# Mutating a minibinder against ABC-three component system middle component 2

The surface covered by this binder lies where a helix of the target meets neighbouring strands, and it mixes nonpolar side chains with charged and polar ones. The target is ABC-three component system middle component 2 from Actinomycetaceae, or possibly one domain of it. The binder is a helical miniprotein of 83 residues.

Target sequence: MTIRNLYNTDLSLASRITMILAARPHLARTQRMLVAIDFMATNAANFGMYSTNLHGNSIYSASELATRTQQIHQGIRFAVTRGLIDPQTTPTGIRFKINTTGEQFSRQLMNQYASEFRRAVESILPFVDSHSEDEVIKQVERQGLGTPEEGER

Starting binder sequence: MKVLEIADELAEKSDNPFVLKLVALALKAIEEPMSEKEFKERSSEIFSFADSLIKKEKDEEIKKLLKEFKEEFKKFVKEVLSQ

The two are predicted to dock like this:
């Protein structure tokens, strides 16, 4: 394994996480919440073509949500290691918050991908802002857990 | 630098985000210019943080890497302050 291959894969994931946190830089968020926001943001862009909100009729497989969880986990690891976000211990577990370096990094992301992702995040943040983390996470998990072969919920 | 090699290994193997934060702080101290006073303060904080993580770490491989990282970072600090 080479450091160059790790860079290419993890940098894209860390960039998404940094942009999510930069949208509300005063908030520390759990990994599960970052997964939920990322999942909704990428599906919001897709759902713009289907005219449904983030809780519409589309059902995504449990494997897609599990894959996204692993991707966000790796992106968080990269973002912390590069000093873009900081871990915090809270009564409800470990949370992550963007720091000044991460905000500068986020502002420098000006390509087409970054522009579209920021727009998608801004489209779902009103829902996120008006609900508890548990409510947001449960709605994403319910939508992402259509009819799994073995598990429930 | 051997400290950088150990940092890479810690960043790959540890699932503890506070270990990853230690790596981030140490790399910043290596790469960014600062006054001698600031460098001493940052280095002291890094050593204290490393000691805390070593004490709490339950994975013997990660604990060994943290101890080696601390020793190599100490060598770096001594080199910087001897100039």
């Amino acid at each position: 394994m080479t450091i160059r291959n790790l860079y290419n894969t993890d940098l894209s994931l860390a960039s998404r996480i940094t942009m999510i946190l930069a949208a509300r830089p005063h908030l520390a968020r759990t990994q599960r919440m970052l997964v939920a926001i990322d999942f909704m943001a990428t599906n919001a862009a897709n759902f713009g073509m289907y005219s449904t909100n983030l809780h519409g009729n589309s059902i995504y497989s449990a494997s897609e949500l599990a894959t996204r969880t692993q991707q966000i986990h790796q992106g968080i690891r990269f973002a912390v290691t590069r000093g873009l976000i900081d871990p915090q211990t809270t009564p409800t577990g470990i949370r992550f918050k963007i720091n000044t370096t991460g905000e500068q990094f986020s502002r420098q992301l000006m390509n087409q991908y970054a522009s579209e992702f920021r727009r998608a995040v801004e489209s779902i943040l009103p829902f996120v802002d008006s609900h508890s983390e548990d409510e947001v996470i449960k709605q994403v998990e319910r939508q992402g857990l259509g009819t799994p072969e073995e598990g429930e919920r | 630098m051997k400290v950088l090699e150990i940092a890479d290994e810690l960043a790959e193997k540890s699932d503890n985000p506070f270990v990853l934060k230690l790596v981030a702080l140490a790399l910043k101290a290596i790469e960014e210019p600062m006054s001698e006073k600031e460098f001493k303060e940052r280095s002291s904080e890094i050593f204290s943080f490393a000691d805390s993580l070593i004490k709490k770490e339950k994975d013997e491989e990660i604990k060994k890497l943290l101890k080696e990282f601390k020793e190599e970072f100490k060598k770096f600090v001594k080199e910087v302050l001897s100039q």

All structures and changes in binding described here are computed, not measured.

In the starting model, the backbone of binder residues A11, E12 and S14 hydrogen bonds to target R77, and D15, in the binder's loop, forms a salt bridge with the same arginine. The binder's second helix does most of the packing. Its P17 and F18 sit by target P87 and I94, its L20 and A24 face the target helix, and its K21 pairs with target D86.

## F18N

This mutation is predicted to diminish binding sharply relative to the starting design. Binder F18 lays its ring against target P87, Q88 and I94, whereas the mutant cannot be placed reliably on the target. Asparagine is probably too small and polar to cover that patch.

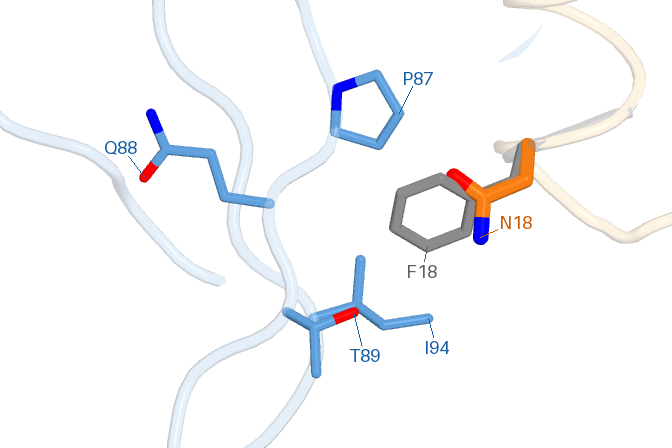
F18N overlaid on the earlier pose, with the old side chain in gray, the new one in orange and target P87, Q88, T89 and I94 in blue. Only one of the repeated predictions is pictured each time, with dashes for its possible hydrogen bonds; a bond that most other predictions lack is treated as absent in the text.

## K21E

Predicted binding falls steeply with K21E. The binder's lysine forms a salt bridge with target D86 and rests on P87. Glutamate leaves the binding arrangement uncertain, plausibly because it brings a negative charge up to the negative aspartate.

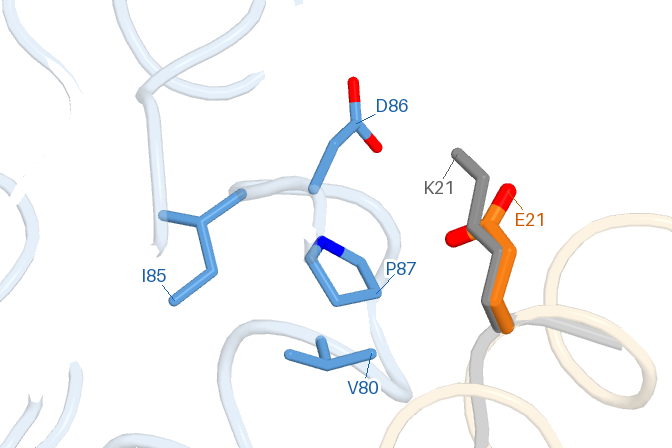
K21E overlaid on the earlier pose, beside target V80, I85, D86 and P87.

## L20I

Isoleucine at position 20 is expected to diminish binding greatly. Binder L20 lies against target R77 and V80, while I20 keeps only R77. The binder gains contacts with target I3 and R4, but its E12 backbone loses the hydrogen bond to R77. Isoleucine branches closer to the backbone than leucine, which may alter how the helix sits.

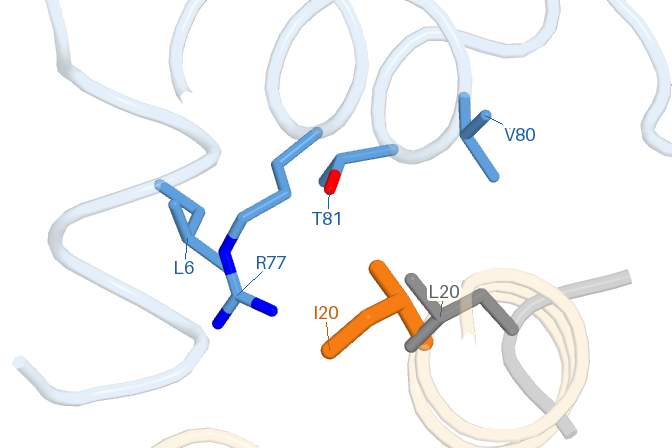
L20I with target L6, R77, V80 and T81.

## L20F

L20F leaves predicted binding about the same. The ring meets target R77 and V80 just as leucine does, and binder F18 now also touches target T89. The site seems to accept a larger nonpolar group without rewarding it, and the starting design remains the best so far.

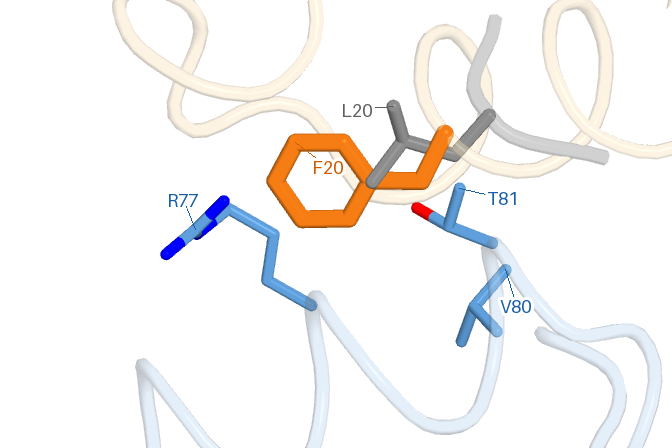
L20F with target R77, V80 and T81.

## L20K

A large loss of binding is predicted for L20K, and the mutant has no dependable position on the target. Lysine would put a positive charge where leucine lies against target V80 and the already positive R77, a likely source of repulsion.

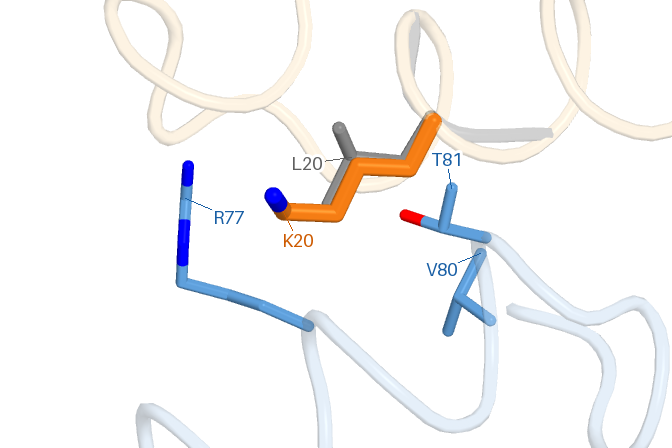
L20K superimposed on the earlier pose, near target R77, V80 and T81.

## D15W

This loop mutation is predicted to diminish binding severely. Binder D15 makes a salt bridge with target R77, which the tryptophan only grazes. The bulky, neutral ring apparently offers little in exchange for the charge pair.

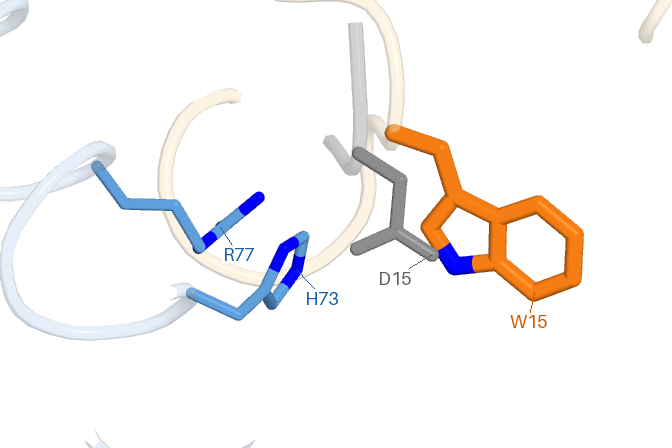
D15W with target H73 and R77.

## A24I

Modelled binding drops far below the start with A24I. Like the binder's alanine, isoleucine touches target T81, and it also reaches target I3. However, target R77 loses both its hydrogen bond to binder E12 and its salt bridge with binder D15. Extra bulk on the second helix may therefore disturb polar contacts some distance away.

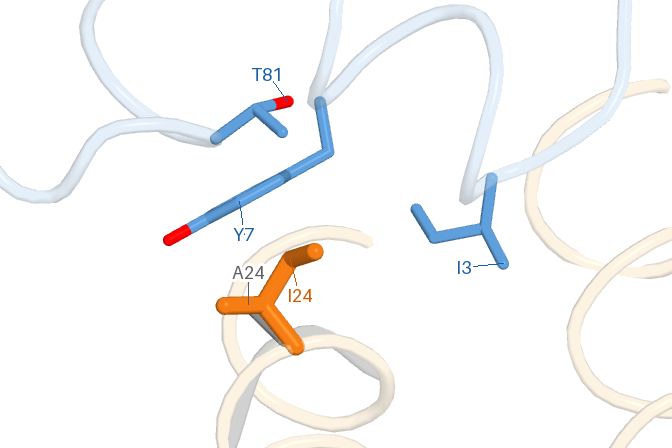
A24I with target I3, Y7 and T81, the old binder overlaid on the new pose.

## K21H

K21H is predicted to boost binding. The salt bridge with target D86 gives way to histidine packing against D86 and P87, and binder F18 gains contact with target T89. A compact, largely neutral ring may fit here better than a flexible lysine, while avoiding the repulsion expected of glutamate. This mutant becomes the best design so far, and K21H is carried forward.

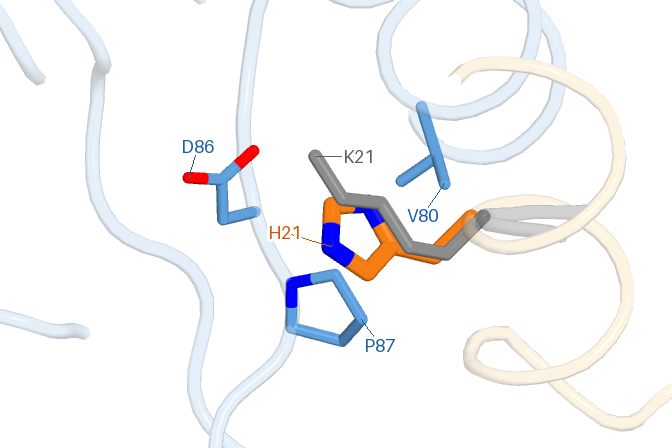
K21H with target V80, D86 and P87.

## L20Q

Compared with the K21H design, L20Q is predicted to diminish binding substantially. Binder L20 covers target R77 and V80, but no trustworthy complex emerges with glutamine. Since glutamine is neutral and close to leucine in size, polarity alone may be harmful here.

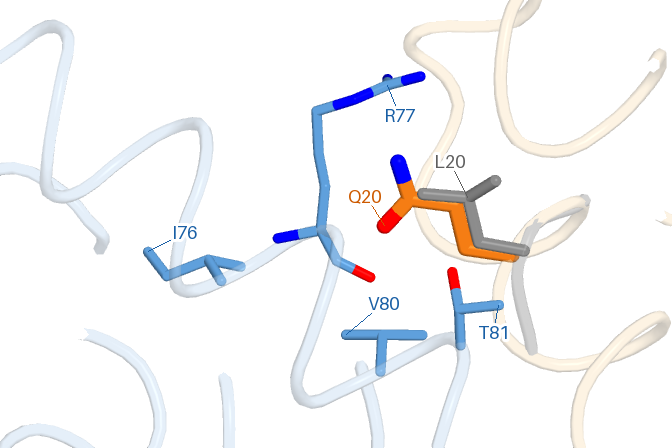
L20Q overlaid on the earlier pose, beside target I76, R77, V80 and T81.

## K28V

Computed binding is much diminished by K28V. In the best design so far, K28 on the binder's second helix lies against target G83 and hydrogen bonds to its backbone. Valine makes no lasting contact, presumably because it lacks both the reach and the donor group to engage this target loop.

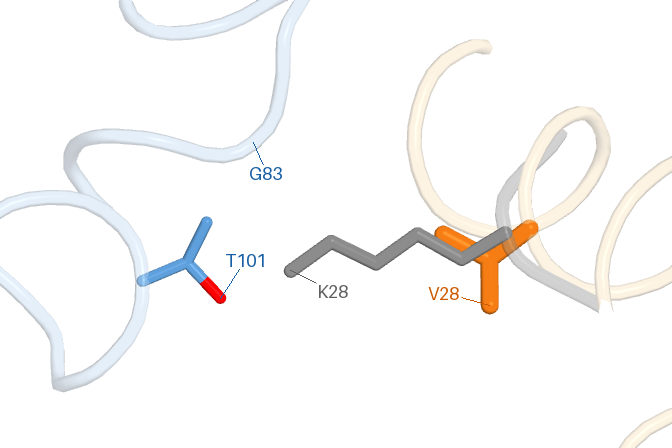
K28V with target G83 and T101.

## F18Y

Tyrosine at position 18 is expected to diminish binding heavily. Binder F18 now contacts target P87, Q88, T89 and I94, and adding a hydroxyl is enough to make the binder's placement uncertain. The hydroxyl may lack room or a hydrogen bond partner, though there are no reliable contacts to confirm this.

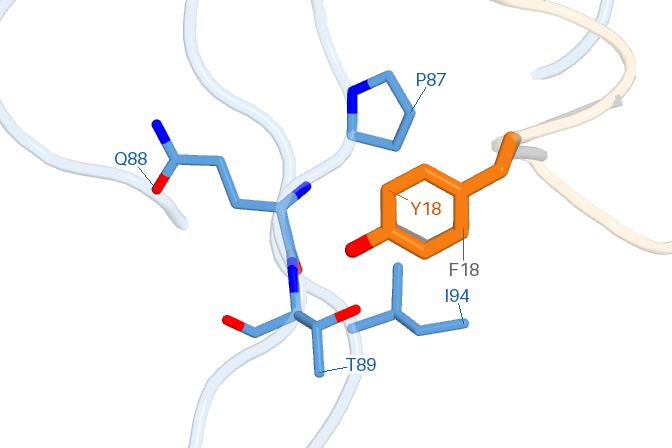
F18Y superimposed on the earlier pose, near target P87, Q88, T89 and I94.

## A24Q

A24Q brings a steep decline in predicted binding. Glutamine keeps alanine's contact with target T81 and extends to G83. Elsewhere, binder D8 picks up target T2 and I3, while binder L20 loses target V80. As with isoleucine, added contacts bring no benefit, suggesting that a small residue here lets the helices sit properly together.

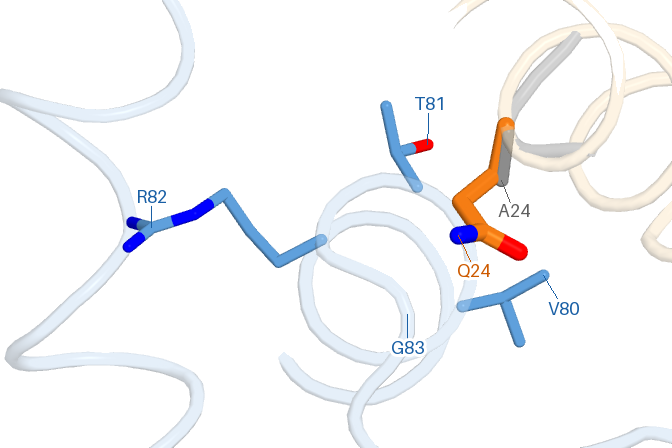
A24Q with target V80, T81, R82 and G83, the old binder overlaid on the new pose.

## F18L

This mutant is predicted to bind far more weakly than the best design so far. Leucine retains target P87 and I94 but gives up Q88 and T89, and binder P17 loses target P87. Nonpolar character seems insufficient without the broad, flat face of phenylalanine.

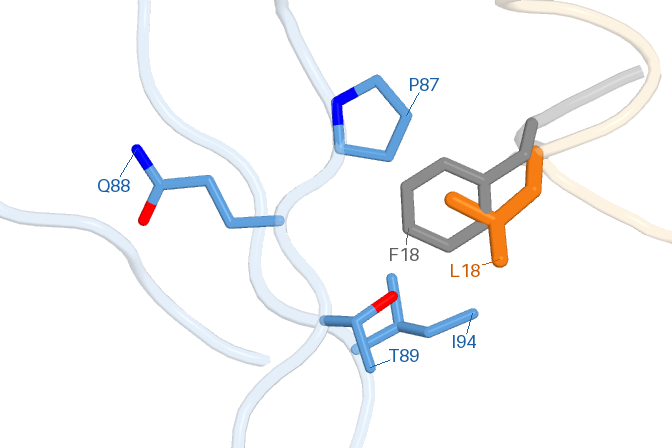
F18L with target P87, Q88, T89 and I94.

## L20A

Shortening binder L20 to alanine is predicted to diminish binding greatly. No convincing bound arrangement is found, probably because a methyl group cannot fill the space that leucine occupies against target R77 and V80.

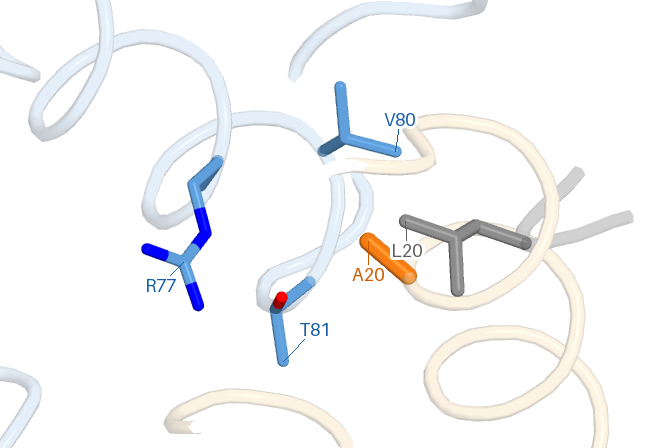
L20A overlaid on the earlier pose, beside target R77, V80 and T81.

## P17F

A boost in binding is predicted for P17F. At the start of the binder's second helix, proline touches target P87, I94 and F96. Phenylalanine keeps these and adds H73, I76 and R77 on the target helix. Bridging helix and strands probably buries more nonpolar surface, outweighing the contact that binder L20 loses with target V80. The best design so far is now K21H+P17F.

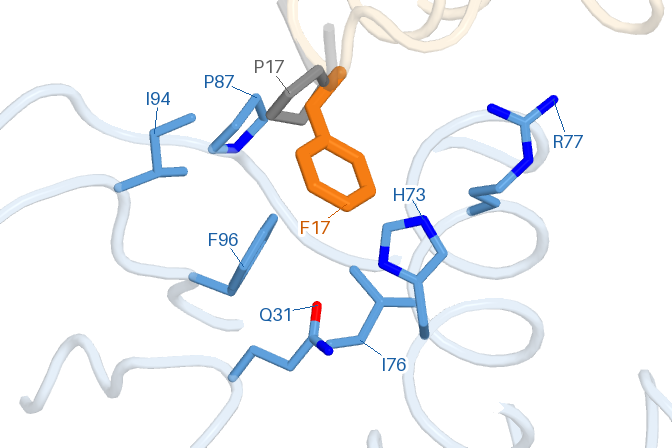
P17F with target Q31, H73, I76, R77, P87, I94 and F96.

## L27N

L27N is predicted to boost binding further. Leucine at this position on the binder's second helix has no persistent contact with the target, and asparagine only brushes target T81, so the contacts do not explain the gain. The mutation is kept, making K21H+P17F+L27N the best design so far.

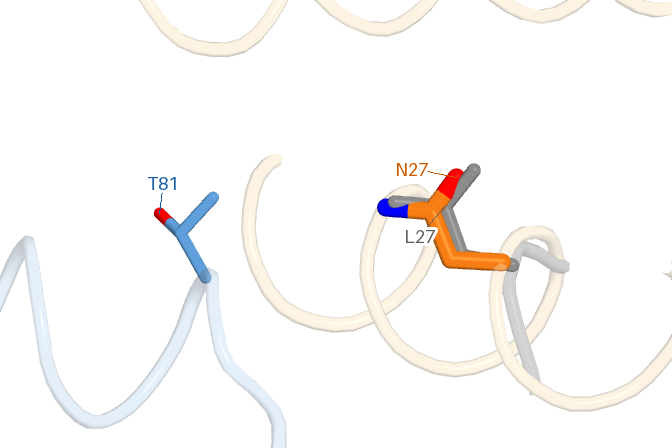
L27N with target T81.

## D15T

Predicted binding is greatly diminished by D15T. In the current design, binder D15 makes only glancing contact with target R77. Threonine instead rests on target H73 and forms a backbone hydrogen bond with it, and the binder shifts. Target R77 loses its hydrogen bonds to binder A11 and S14 and its packing with binder F17. Aspartate may thus help position the loop even without a firm salt bridge.

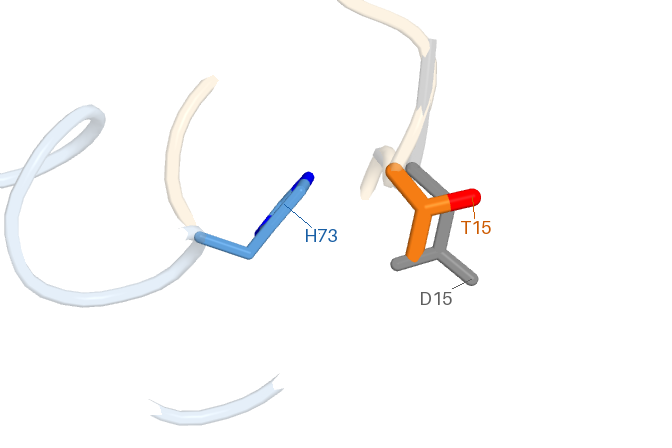
D15T with target H73, the old binder overlaid on the new pose.

## A11L

Enlarging A11 to leucine in the binder's first helix is expected to diminish binding sharply. Its backbone hydrogen bond to target R77 survives, but the binder moves: F17 loses target R77, and both F17 and F18 come away from target P87. New contacts with target Q31, H73 and G93 apparently fail to make up for the displaced rings.

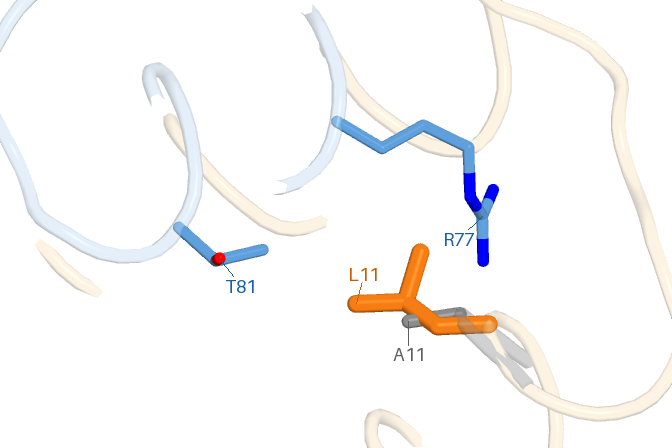
A11L with target R77 and T81, the old binder overlaid on the new pose.

## L20I on K21H+P17F+L27N

In this background, L20I again carries a large predicted loss of binding. Binder L20 touches only target R77, whereas I20 also reaches V80 and T81, but binder F17 loses target I94. Isoleucine fares poorly whether it loses V80 or gains it, which points to an effect of its shape on neighbouring contacts.

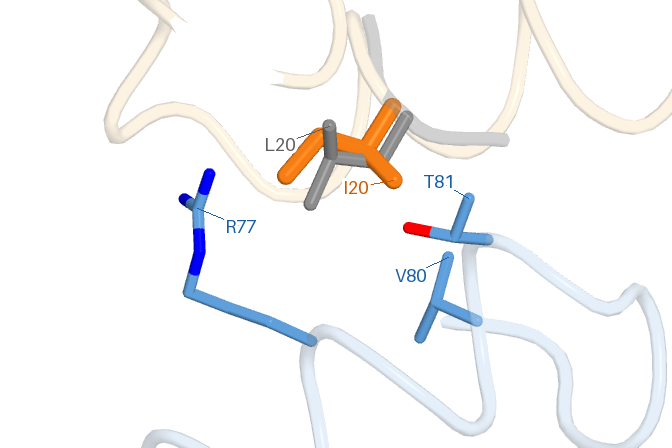
L20I with target R77, V80 and T81.

## What this target wants from a binder

The best design overall carries P17F+K21H+L27N. It is predicted to bind far better than the start, and its interface is modelled with confidence.

Final binder sequence: MKVLEIADELAEKSDNFFVLHLVALANKAIEEPMSEKEFKERSSEIFSFADSLIKKEKDEEIKKLLKEFKEEFKKFVKEVLSQ

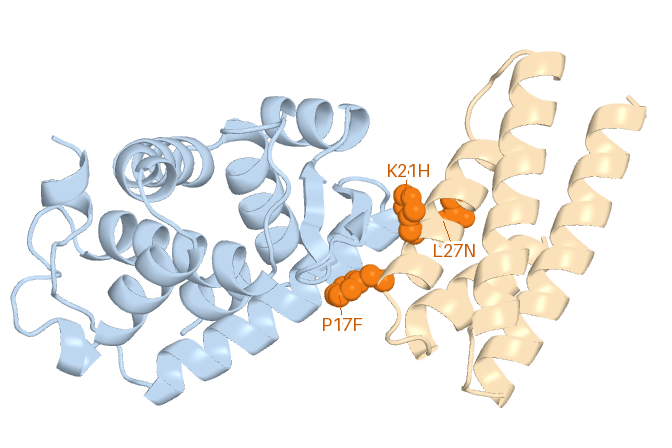
The final complex, with the target in pale blue, the binder in pale orange and the side chains changed by P17F+K21H+L27N as orange spheres.

The predictions favor an interface built around phenylalanines at binder positions 17 and 18. F17 spans the target's helix and strands, while F18 covers target P87, Q88, T89 and I94, where smaller or more polar replacements fare badly. Binder position 20, against target R77, suits leucine, with phenylalanine equivalent in the starting design. Isoleucine, alanine and polar or positive side chains are best avoided there.

Further along the binder's helix, the predictions favor histidine at 21 beside target D86, and disfavor an acidic residue. They prefer a small alanine at 24 against target T81, and a long hydrogen bond donor at 28, where lysine reaches target G83 and T101 in the final model. Asparagine is favored over leucine at 27, for unclear reasons.

Around target R77, the favored arrangement uses backbone hydrogen bonds from binder A11 and S14, with position 11 kept small and aspartate retained at 15. Mutations that gain peripheral contacts while shifting the binder away from this arginine or from target P87 are predicted to diminish binding.